# Mutating an antibody Fv against an XRE family transcriptional regulator from Empedobacter

Target sequence: MNHIKILYQKSGCKTIKEFSELVDVPKRTIEDYLYKENKLPLHIFIKVCTAIGIDFESWFNEQIKQ

Starting Fv, numbered sequentially along each chain: VH: EVQLLESGGGLVQPGGSLRLSCAASGFTLSDDYMAWVRQAPGKGLEWVSLLTDEDDNSYYADSVKGRFTISRDNSKNTLFLQMNRLRVEDTAVYFCVRFSHEMFGAMDLWGRGTLVTVSS VL: DIQMTQSPSTLSASVGDRVTMTCRASQTVGRDLAWYQQKPGKAPKLLIYQASTLASGIPSRFSGSGSGTEFTLTISSLQPDDVATYYCQQYLIYFTFGLGTKVEIK

This is the structural model for those sequences.
Amino acid sequence: MNHIKILYQKSGCKTIKEFSELVDVPKRTIEDYLYKENKLPLHIFIKVCTAIGIDFESWFNEQIKQ
Amino acid sequence: EVQLLESGGGLVQPGGSLRLSCAASGFTLSDDYMAWVRQAPGKGLEWVSLLTDEDDNSYYADSVKGRFTISRDNSKNTLFLQMNRLRVEDTAVYFCVRFSHEMFGAMDLWGRGTLVTVSS
Amino acid sequence: DIQMTQSPSTLSASVGDRVTMTCRASQTVGRDLAWYQQKPGKAPKLLIYQASTLASGIPSRFSGSGSGTEFTLTISSLQPDDVATYYCQQYLIYFTFGLGTKVEIK
């Protein structure tokens, strides 16, 4: 499961540039997690969840149950 | 009408160079992610390179890294693949492809392909 | 990296048959899987993305299922127009295609 892809989809942003600005993570870094490397570091995961208004613990528990 | 049209294929000797072009029409090329995918005669599909939207971030398959360069010219709405130090195993039909942000790598628009033959 | 194995390599069936082909990934790709149809001398055409979402304009007789490492493309009633080679493709880490399943009519 590519978590950054799911978080981007839930953000409602129309482009990766818009998402990058919203979550304050460089576009290149997001693109590397989209295509080059599928493991999102925890600190980035939490930062992105915080920026888009998703509770990390609740989101993580929901993904495990599914 | 939304189209991709490749050109620049041909016969080249091993060690040679070739530049492929892909003209986009009906959409702005820099709004989408663009890629090259190749298919050796009678064989399956192999991804070659990816160019992201806007910032020209590029990625390459290991088999071509250091030899091929993907780029675009926004004023001509054209994608390029510069192929250097060509090998016989680079012989293939090269397809220009597009995917949108929602597709994430599912390639929804393909060109007709252009044949590159590397032979002595 | 992630290898995709398709089976069978060739499949012969009659018009009207239900046809099933499989794609296996060497490690989990979640639902980041697409299916393509390619006819001789033509570019591939996207059929399915996200494992099961039908692409625009694709007939409803095509369906995809699966997640993780095992995926299936099904044609509910084979038509003459469906004679082609079918490729699966993962897009979790870069892009890897299977070697294809060639579908023929008996």

Every structure and binding effect here is computed rather than measured.

## Light D32K

Problem: Does light D32K improve predicted binding over the template, the best design so far?

Solution: No, it makes predicted binding far worse. Light D32, in CDR-L1, forms a salt bridge with target K5, and the variant has no reliable pose. Lysine probably turns that attraction into repulsion. The starting design remains the template.

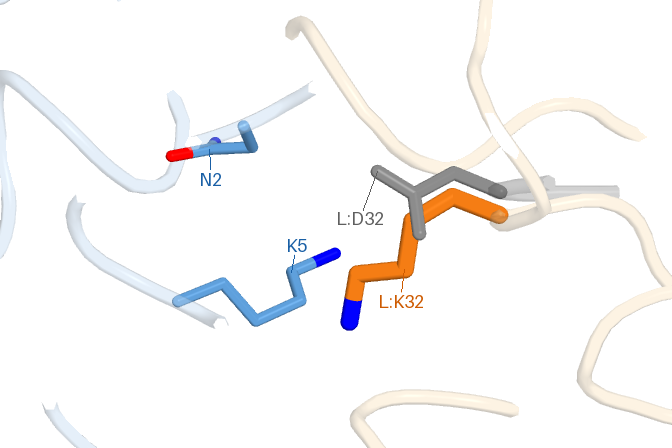
Light D32K overlaid on the template's pose near target N2 and K5, with the old side chain gray, the new orange and target residues blue. Dashes in these pictures mark polar contacts in a single prediction; the text goes by what most predictions agree on, which may be fewer bonds.

## Heavy Y33T + light D32G

Problem: What binding outcome is expected for heavy Y33T + light D32G?

Solution: Likely much impaired, so the template stays. Heavy Y33, in CDR-H1, hydrogen-bonds to target E31 and lies against target Y35. Threonine is probably too short to do both, and glycine cannot form the salt bridge to target K5. The model finds no convincing placement, and either loss could be responsible.

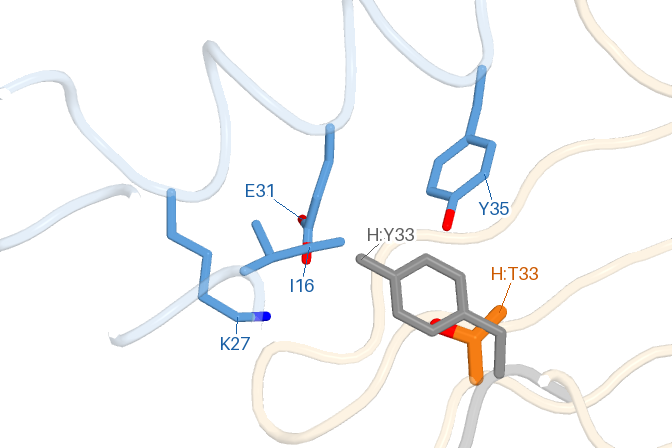
Heavy Y33T beside target K27, E31 and Y35.

## Heavy L50K + heavy F104L

Problem: With heavy L50K + heavy F104L, is the binder predicted to hold the target more firmly?

Solution: No, less firmly, and neither mutation is kept. Heavy L50, in CDR-H2, rests on target Y35, while heavy F104, in CDR-H3, covers target K5, Y8, Q9 and L34. The new pose is uncertain. Lysine may bring charge into a nonpolar contact, and leucine offers less surface than a ring.

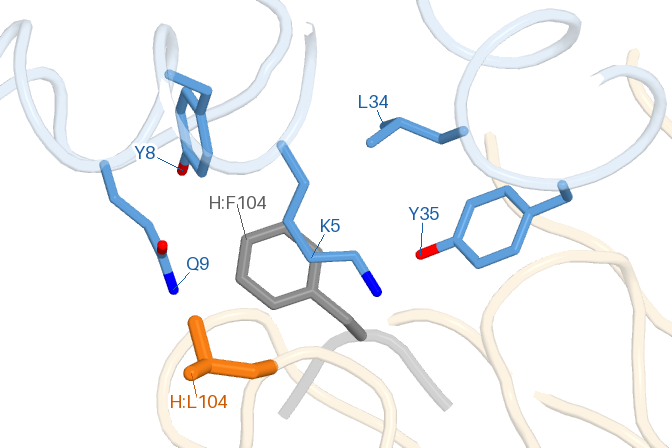
Heavy F104L overlaid on the template's pose near target K5, Y8, Q9 and L34.

## Heavy H101E

Problem: Does the heavy H101E variant lose predicted affinity?

Solution: No, it gains predicted affinity and becomes the template. The CDR-H3 histidine leans on target Y8 and T15. Glutamate keeps the T15 contact and hydrogen-bonds to the target's I16 backbone, while its own backbone bonds to target Y8. Target I16 begins a helix, where exposed amide groups suit a carboxylate. That plausibly outweighs the backbone bonds lost from heavy D53 to target K27 and from light Y94 to target Y35.

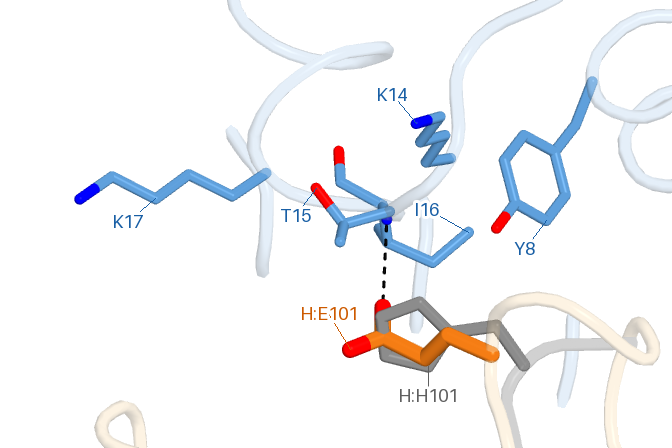
Heavy H101E beside target Y8, T15 and I16.

## Heavy Y59W + light L92H

Problem: Would heavy Y59W + light L92H strengthen the modelled grip?

Solution: No, the modelled grip weakens greatly, and the template stands. Heavy Y59, in CDR-H2, lies along target E31, D32, Y35 and K36, hydrogen-bonding to that aspartate's side chain and backbone. Light L92, in CDR-L3, nestles against target N2 and K5. No dependable pose emerges. Tryptophan's bulk and missing hydroxyl, or histidine's polarity, may be the cause.

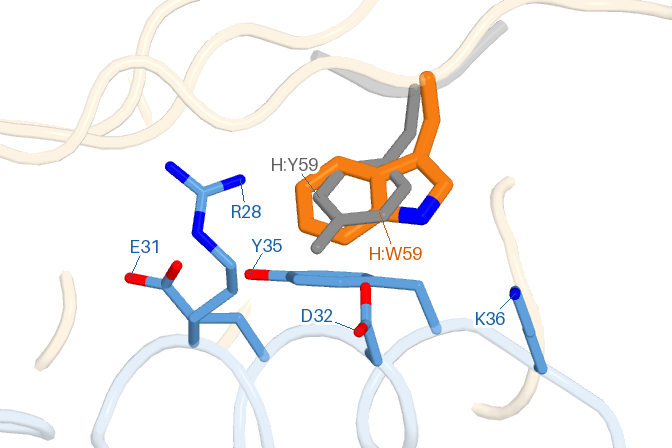
Heavy Y59W beside target E31, D32, Y35 and K36.

## Heavy Y33D + light Y94F

Problem: Would you keep or drop heavy Y33D + light Y94F?

Solution: Drop it; predicted binding suffers. Heavy D33 hydrogen-bonds to target Y35 instead of E31, perhaps repelled by the glutamate. Light F94, in CDR-L3, preserves the contacts with target Y35 and K36 and regains a backbone bond to Y35. The pose moves, costing heavy D55 its salt bridge to target K27. Aspartate is the likelier culprit, though it is not tested alone.

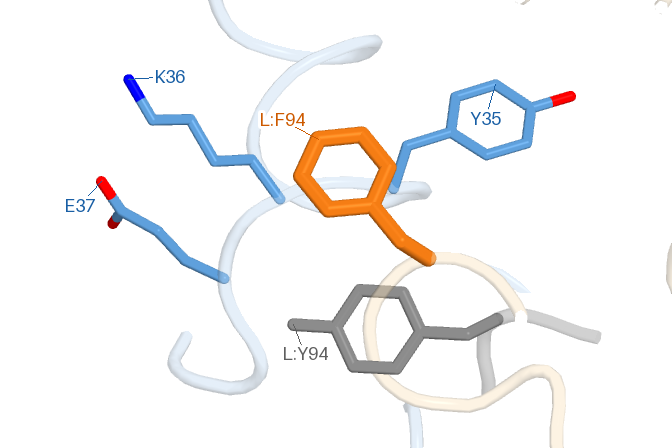
Light Y94F beside target Y35, K36 and E37.

## Heavy G105L + light I93T

Problem: Does heavy G105L + light I93T improve predicted binding?

Solution: Yes, and this design becomes the template. Heavy G105, in CDR-H3, has no lasting target contact, whereas leucine grazes target K5, I16, L34 and Y35. In CDR-L3, light I93 rests on target M1, and threonine only brushes target M1, N2 and N38. Leucine may fill a gap, but such faint contacts cannot establish which mutation helps.

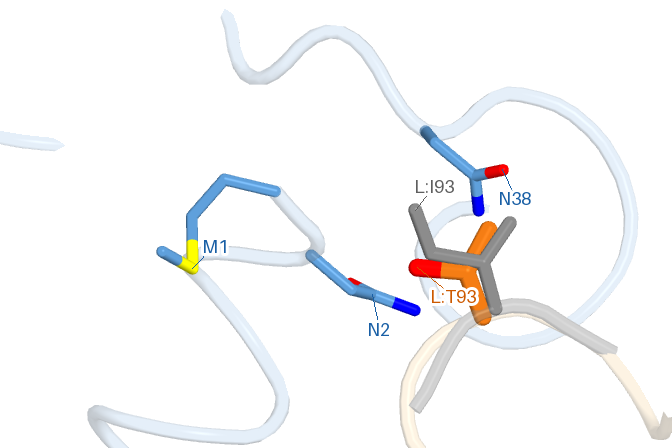
Light I93T beside target M1, N2 and N38.

## Heavy F104W + light L92E

Problem: What binding outcome is expected for heavy F104W + light L92E?

Solution: Likely much impaired, leaving the template unchanged. Heavy F104 sits against target Y8 and Q9, and light L92 against target N2, K5 and I6. Both also make backbone hydrogen bonds. The variant cannot be placed with confidence. Tryptophan may crowd this helix face, and glutamate may suit I6 poorly despite the nearby lysine.

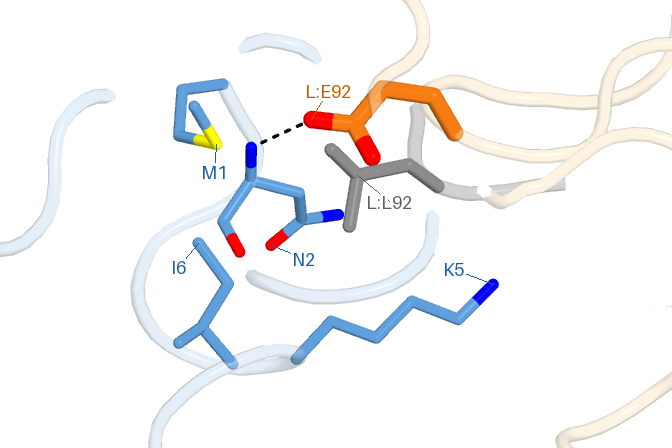
Light L92E beside target N2, K5 and I6.

## Heavy T52A + light Y94G

Problem: With heavy T52A + light Y94G, is the binder predicted to hold on more firmly?

Solution: No, about as firmly as before, so the template stays. Alanine thins the CDR-H2 contact with target E31. Glycine gives up the tyrosine's contact with target Y35 and its hydrogen bond to the target's K36 backbone. Both side chains seem dispensable, although a restored backbone bond from heavy D53 to target K27 may compensate.

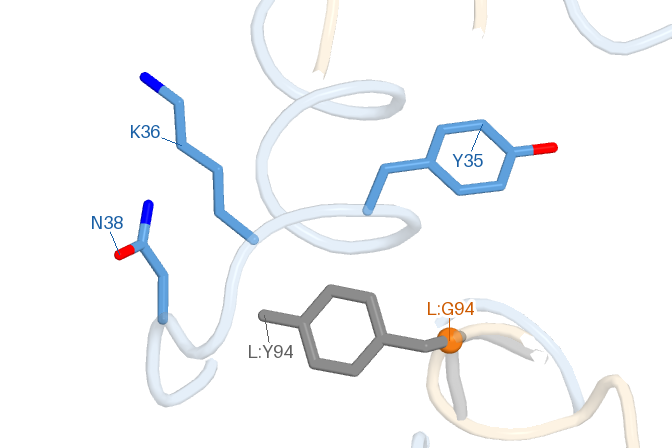
Light Y94G beside target Y35, K36 and N38.

## Heavy Y59F + heavy L105F

Problem: Does the heavy Y59F + heavy L105F variant lose predicted affinity?

Solution: Yes, much predicted affinity is lost, and the pair is discarded. Heavy F59 still touches target D32 and Y35, but without a hydroxyl the hydrogen bonds to that aspartate vanish. Heavy F105 settles against target I16. The hydroxyl looks important, though the bulkier residue at heavy 105 may share the blame.

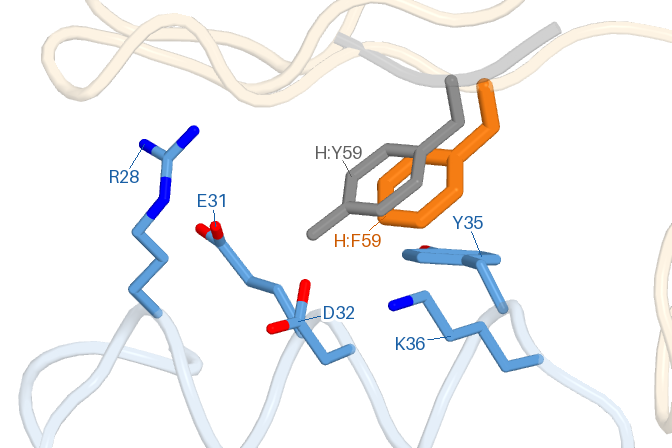
Heavy Y59F beside target E31, D32 and Y35.

## Light Y91H + light T93L

Problem: Would light Y91H + light T93L strengthen the modelled grip?

Solution: No, the modelled grip is far weaker, so the template remains. Light Y91, in CDR-L3, bonds to target K5 through its backbone, and light T93 only skims target M1, N2 and N38. No trustworthy pose results. Histidine could make the same backbone bond, so these contacts do not explain the decline.

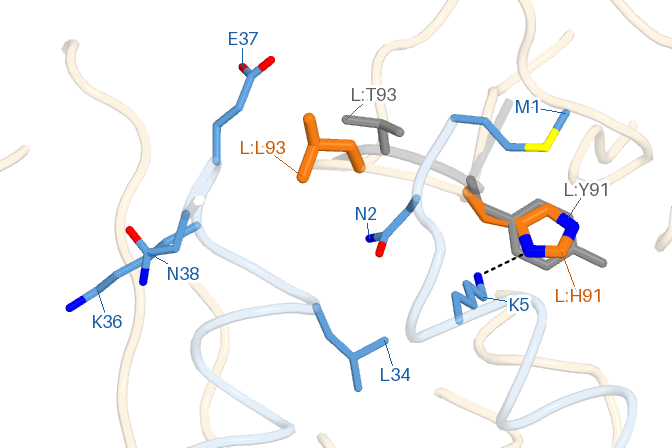
Light Y91H + light T93L near target M1, N2, K5 and N38.

## Heavy D55W + heavy Y59R

Problem: Would you keep or drop heavy D55W + heavy Y59R?

Solution: Drop it; predicted binding suffers badly. In CDR-H2, heavy W55 forfeits the salt bridge to target K27 and finds no stable replacement. Heavy R59 forms a salt bridge with target D32 and bonds to the target's E31 backbone, but loses the ring's broad contact. The new charge pair apparently cannot offset the combined losses.

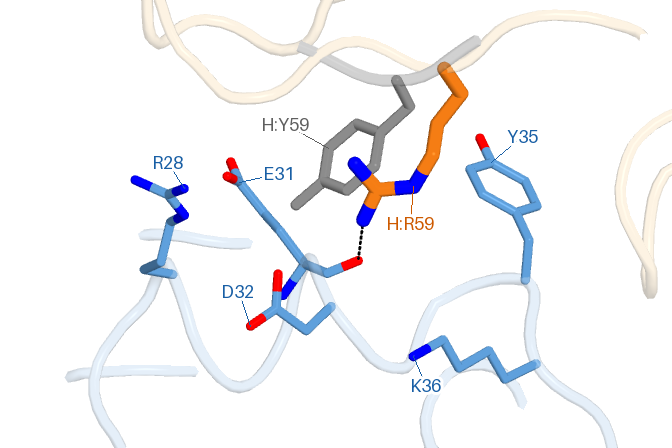
Heavy Y59R beside target E31, D32 and Y35.

## Heavy Y59G + heavy L105T

Problem: Does heavy Y59G + heavy L105T improve predicted binding?

Solution: No, it makes predicted binding far worse, and the template stays. Glycine removes the ring and hydroxyl that engage target D32 and its neighbors, while threonine shortens a side chain that grazes target I16 and L34. The pose becomes unreliable, probably more because of the lost tyrosine.

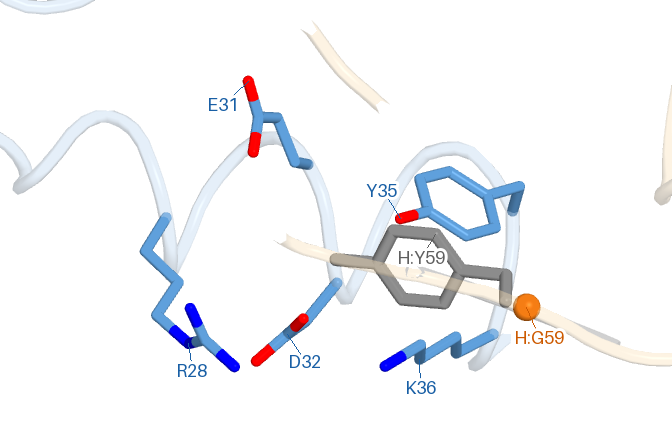
Heavy Y59G beside target E31, D32, Y35 and K36.

## Heavy Y59P

Problem: What binding outcome is expected for heavy Y59P?

Solution: Likely much impaired, so it is not kept. No credible pose appears, and here the effect belongs to heavy 59 alone. Proline cannot reproduce the contacts with target D32 and Y35, and may also distort the strand. Every replacement tried here lacks the phenol group, suggesting that ring and hydroxyl work together.

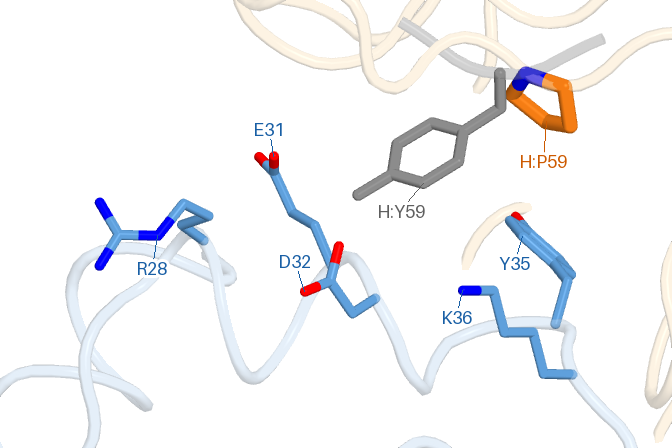
Heavy Y59P beside target E31, D32, Y35 and K36.

## Heavy D32Y + heavy F99L

Problem: With heavy D32Y + heavy F99L, is the binder predicted to hold on more firmly?

Solution: Yes, more firmly, making this the template. Heavy 32, in CDR-H1, has no consistent target contact before or after. Heavy F99, in CDR-H3, has none in the outgoing template either, and leucine just reaches target Y35. The contacts do not account for the gain; an effect on loop shape is possible.

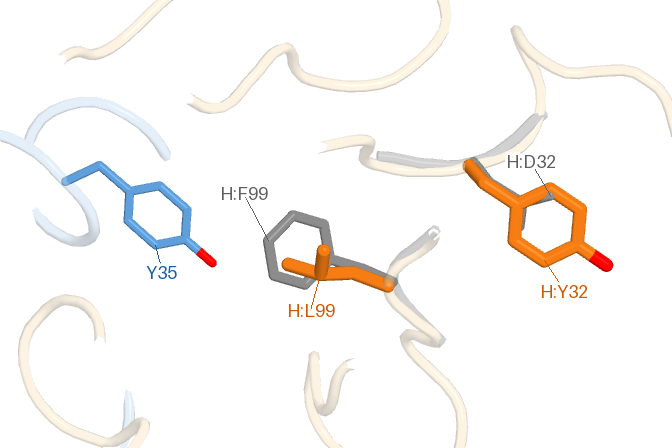
Heavy D32Y + heavy F99L, shown with target Y35.

## Heavy E101Y + heavy L105Q

Problem: Does the heavy E101Y + heavy L105Q variant lose predicted affinity?

Solution: Yes, predicted affinity falls, and the template is retained. Heavy Y101 lies against target K14 and T15 but lacks the bond to the target's I16 backbone. Heavy Q105 loses leucine's faint contacts, and heavy F104 leaves target Y8. This fits a preference for glutamate at heavy 101, without isolating it.

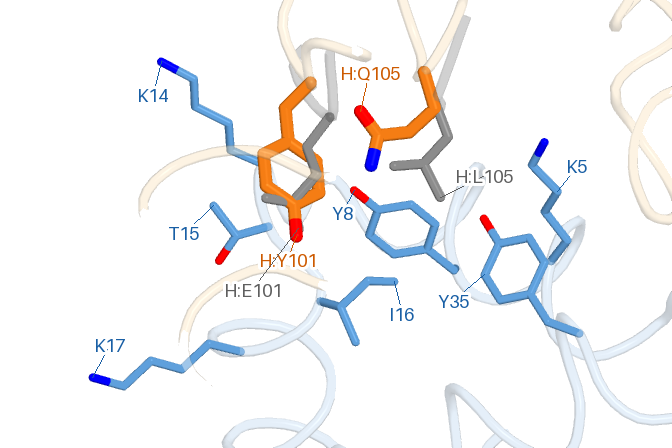
Heavy E101Y + heavy L105Q near target Y8, K14, T15 and I16.

## Heavy T52A

Problem: Would heavy T52A alone strengthen the modelled grip?

Solution: No, predicted binding stays roughly where it is, as does the template. Threonine presses on target E31, whereas alanine only brushes target K27 and E31. Heavy D53 again gains a backbone bond to target K27, which may balance the lost contact.

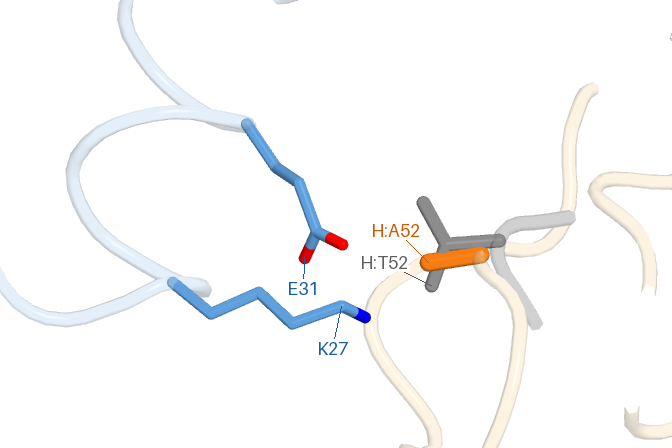
Heavy T52A beside target K27 and E31.

## Light F95Y

Problem: Would you keep or drop light F95Y?

Solution: Either way; predicted binding hardly shifts, and the template keeps phenylalanine. Both CDR-L3 rings lie against target Y35, and tyrosine adds a hydrogen bond to it. That bond may merely repay the cost of taking the hydroxyl out of water.

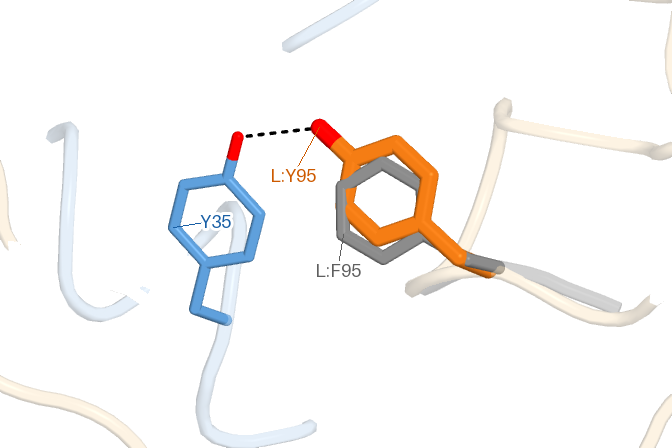
Light F95Y beside target Y35.

## The final design and what the target favors

The best design carries heavy D32Y + heavy F99L + heavy H101E + heavy G105L + light I93T. It is predicted to bind far better than the starting Fv, with a confidently modelled interface.

Final sequence: VH: EVQLLESGGGLVQPGGSLRLSCAASGFTLSDYYMAWVRQAPGKGLEWVSLLTDEDDNSYYADSVKGRFTISRDNSKNTLFLQMNRLRVEDTAVYFCVRLSEEMFLAMDLWGRGTLVTVSS VL: DIQMTQSPSTLSASVGDRVTMTCRASQTVGRDLAWYQQKPGKAPKLLIYQASTLASGIPSRFSGSGSGTEFTLTISSLQPDDVATYYCQQYLTYFTFGLGTKVEIK

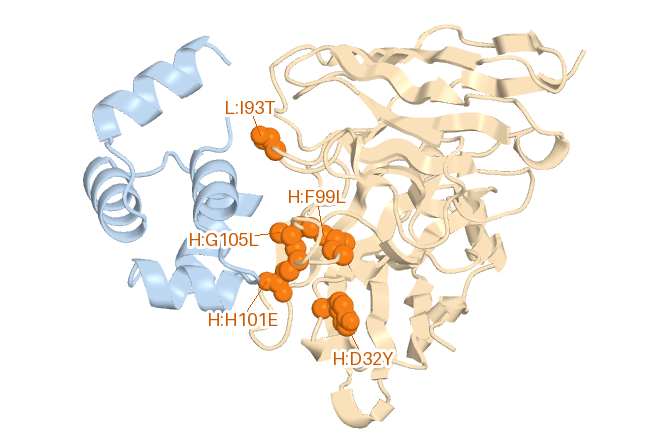
The final complex, with the target pale blue, the binder pale orange and side chains that differ from the start as orange spheres.

The predictions favor tyrosines at heavy 33 and 59, pairing hydrogen bonds to target E31 and D32 with ring contacts around target Y35. Heavy L50 and light F95 add nonpolar contact there. They also favor well-placed acids: light D32 facing target K5, heavy D53 and D55 facing target K27, and heavy E101 at the target's I16 backbone. Heavy F104 and light L92 cover the target's N-terminal region, and leucine appears to suit heavy 105, although these preferences rest on paired mutations.

Heavy 52 tolerates alanine, light 95 accepts tyrosine, and light 94 can lose its ring, at least alongside heavy T52A. The predictions argue against a positive charge at light 32, replacing heavy Y33 or Y59, and resizing heavy F104. An added hydrogen bond or salt bridge is not expected to help when it displaces a broader, well-matched contact.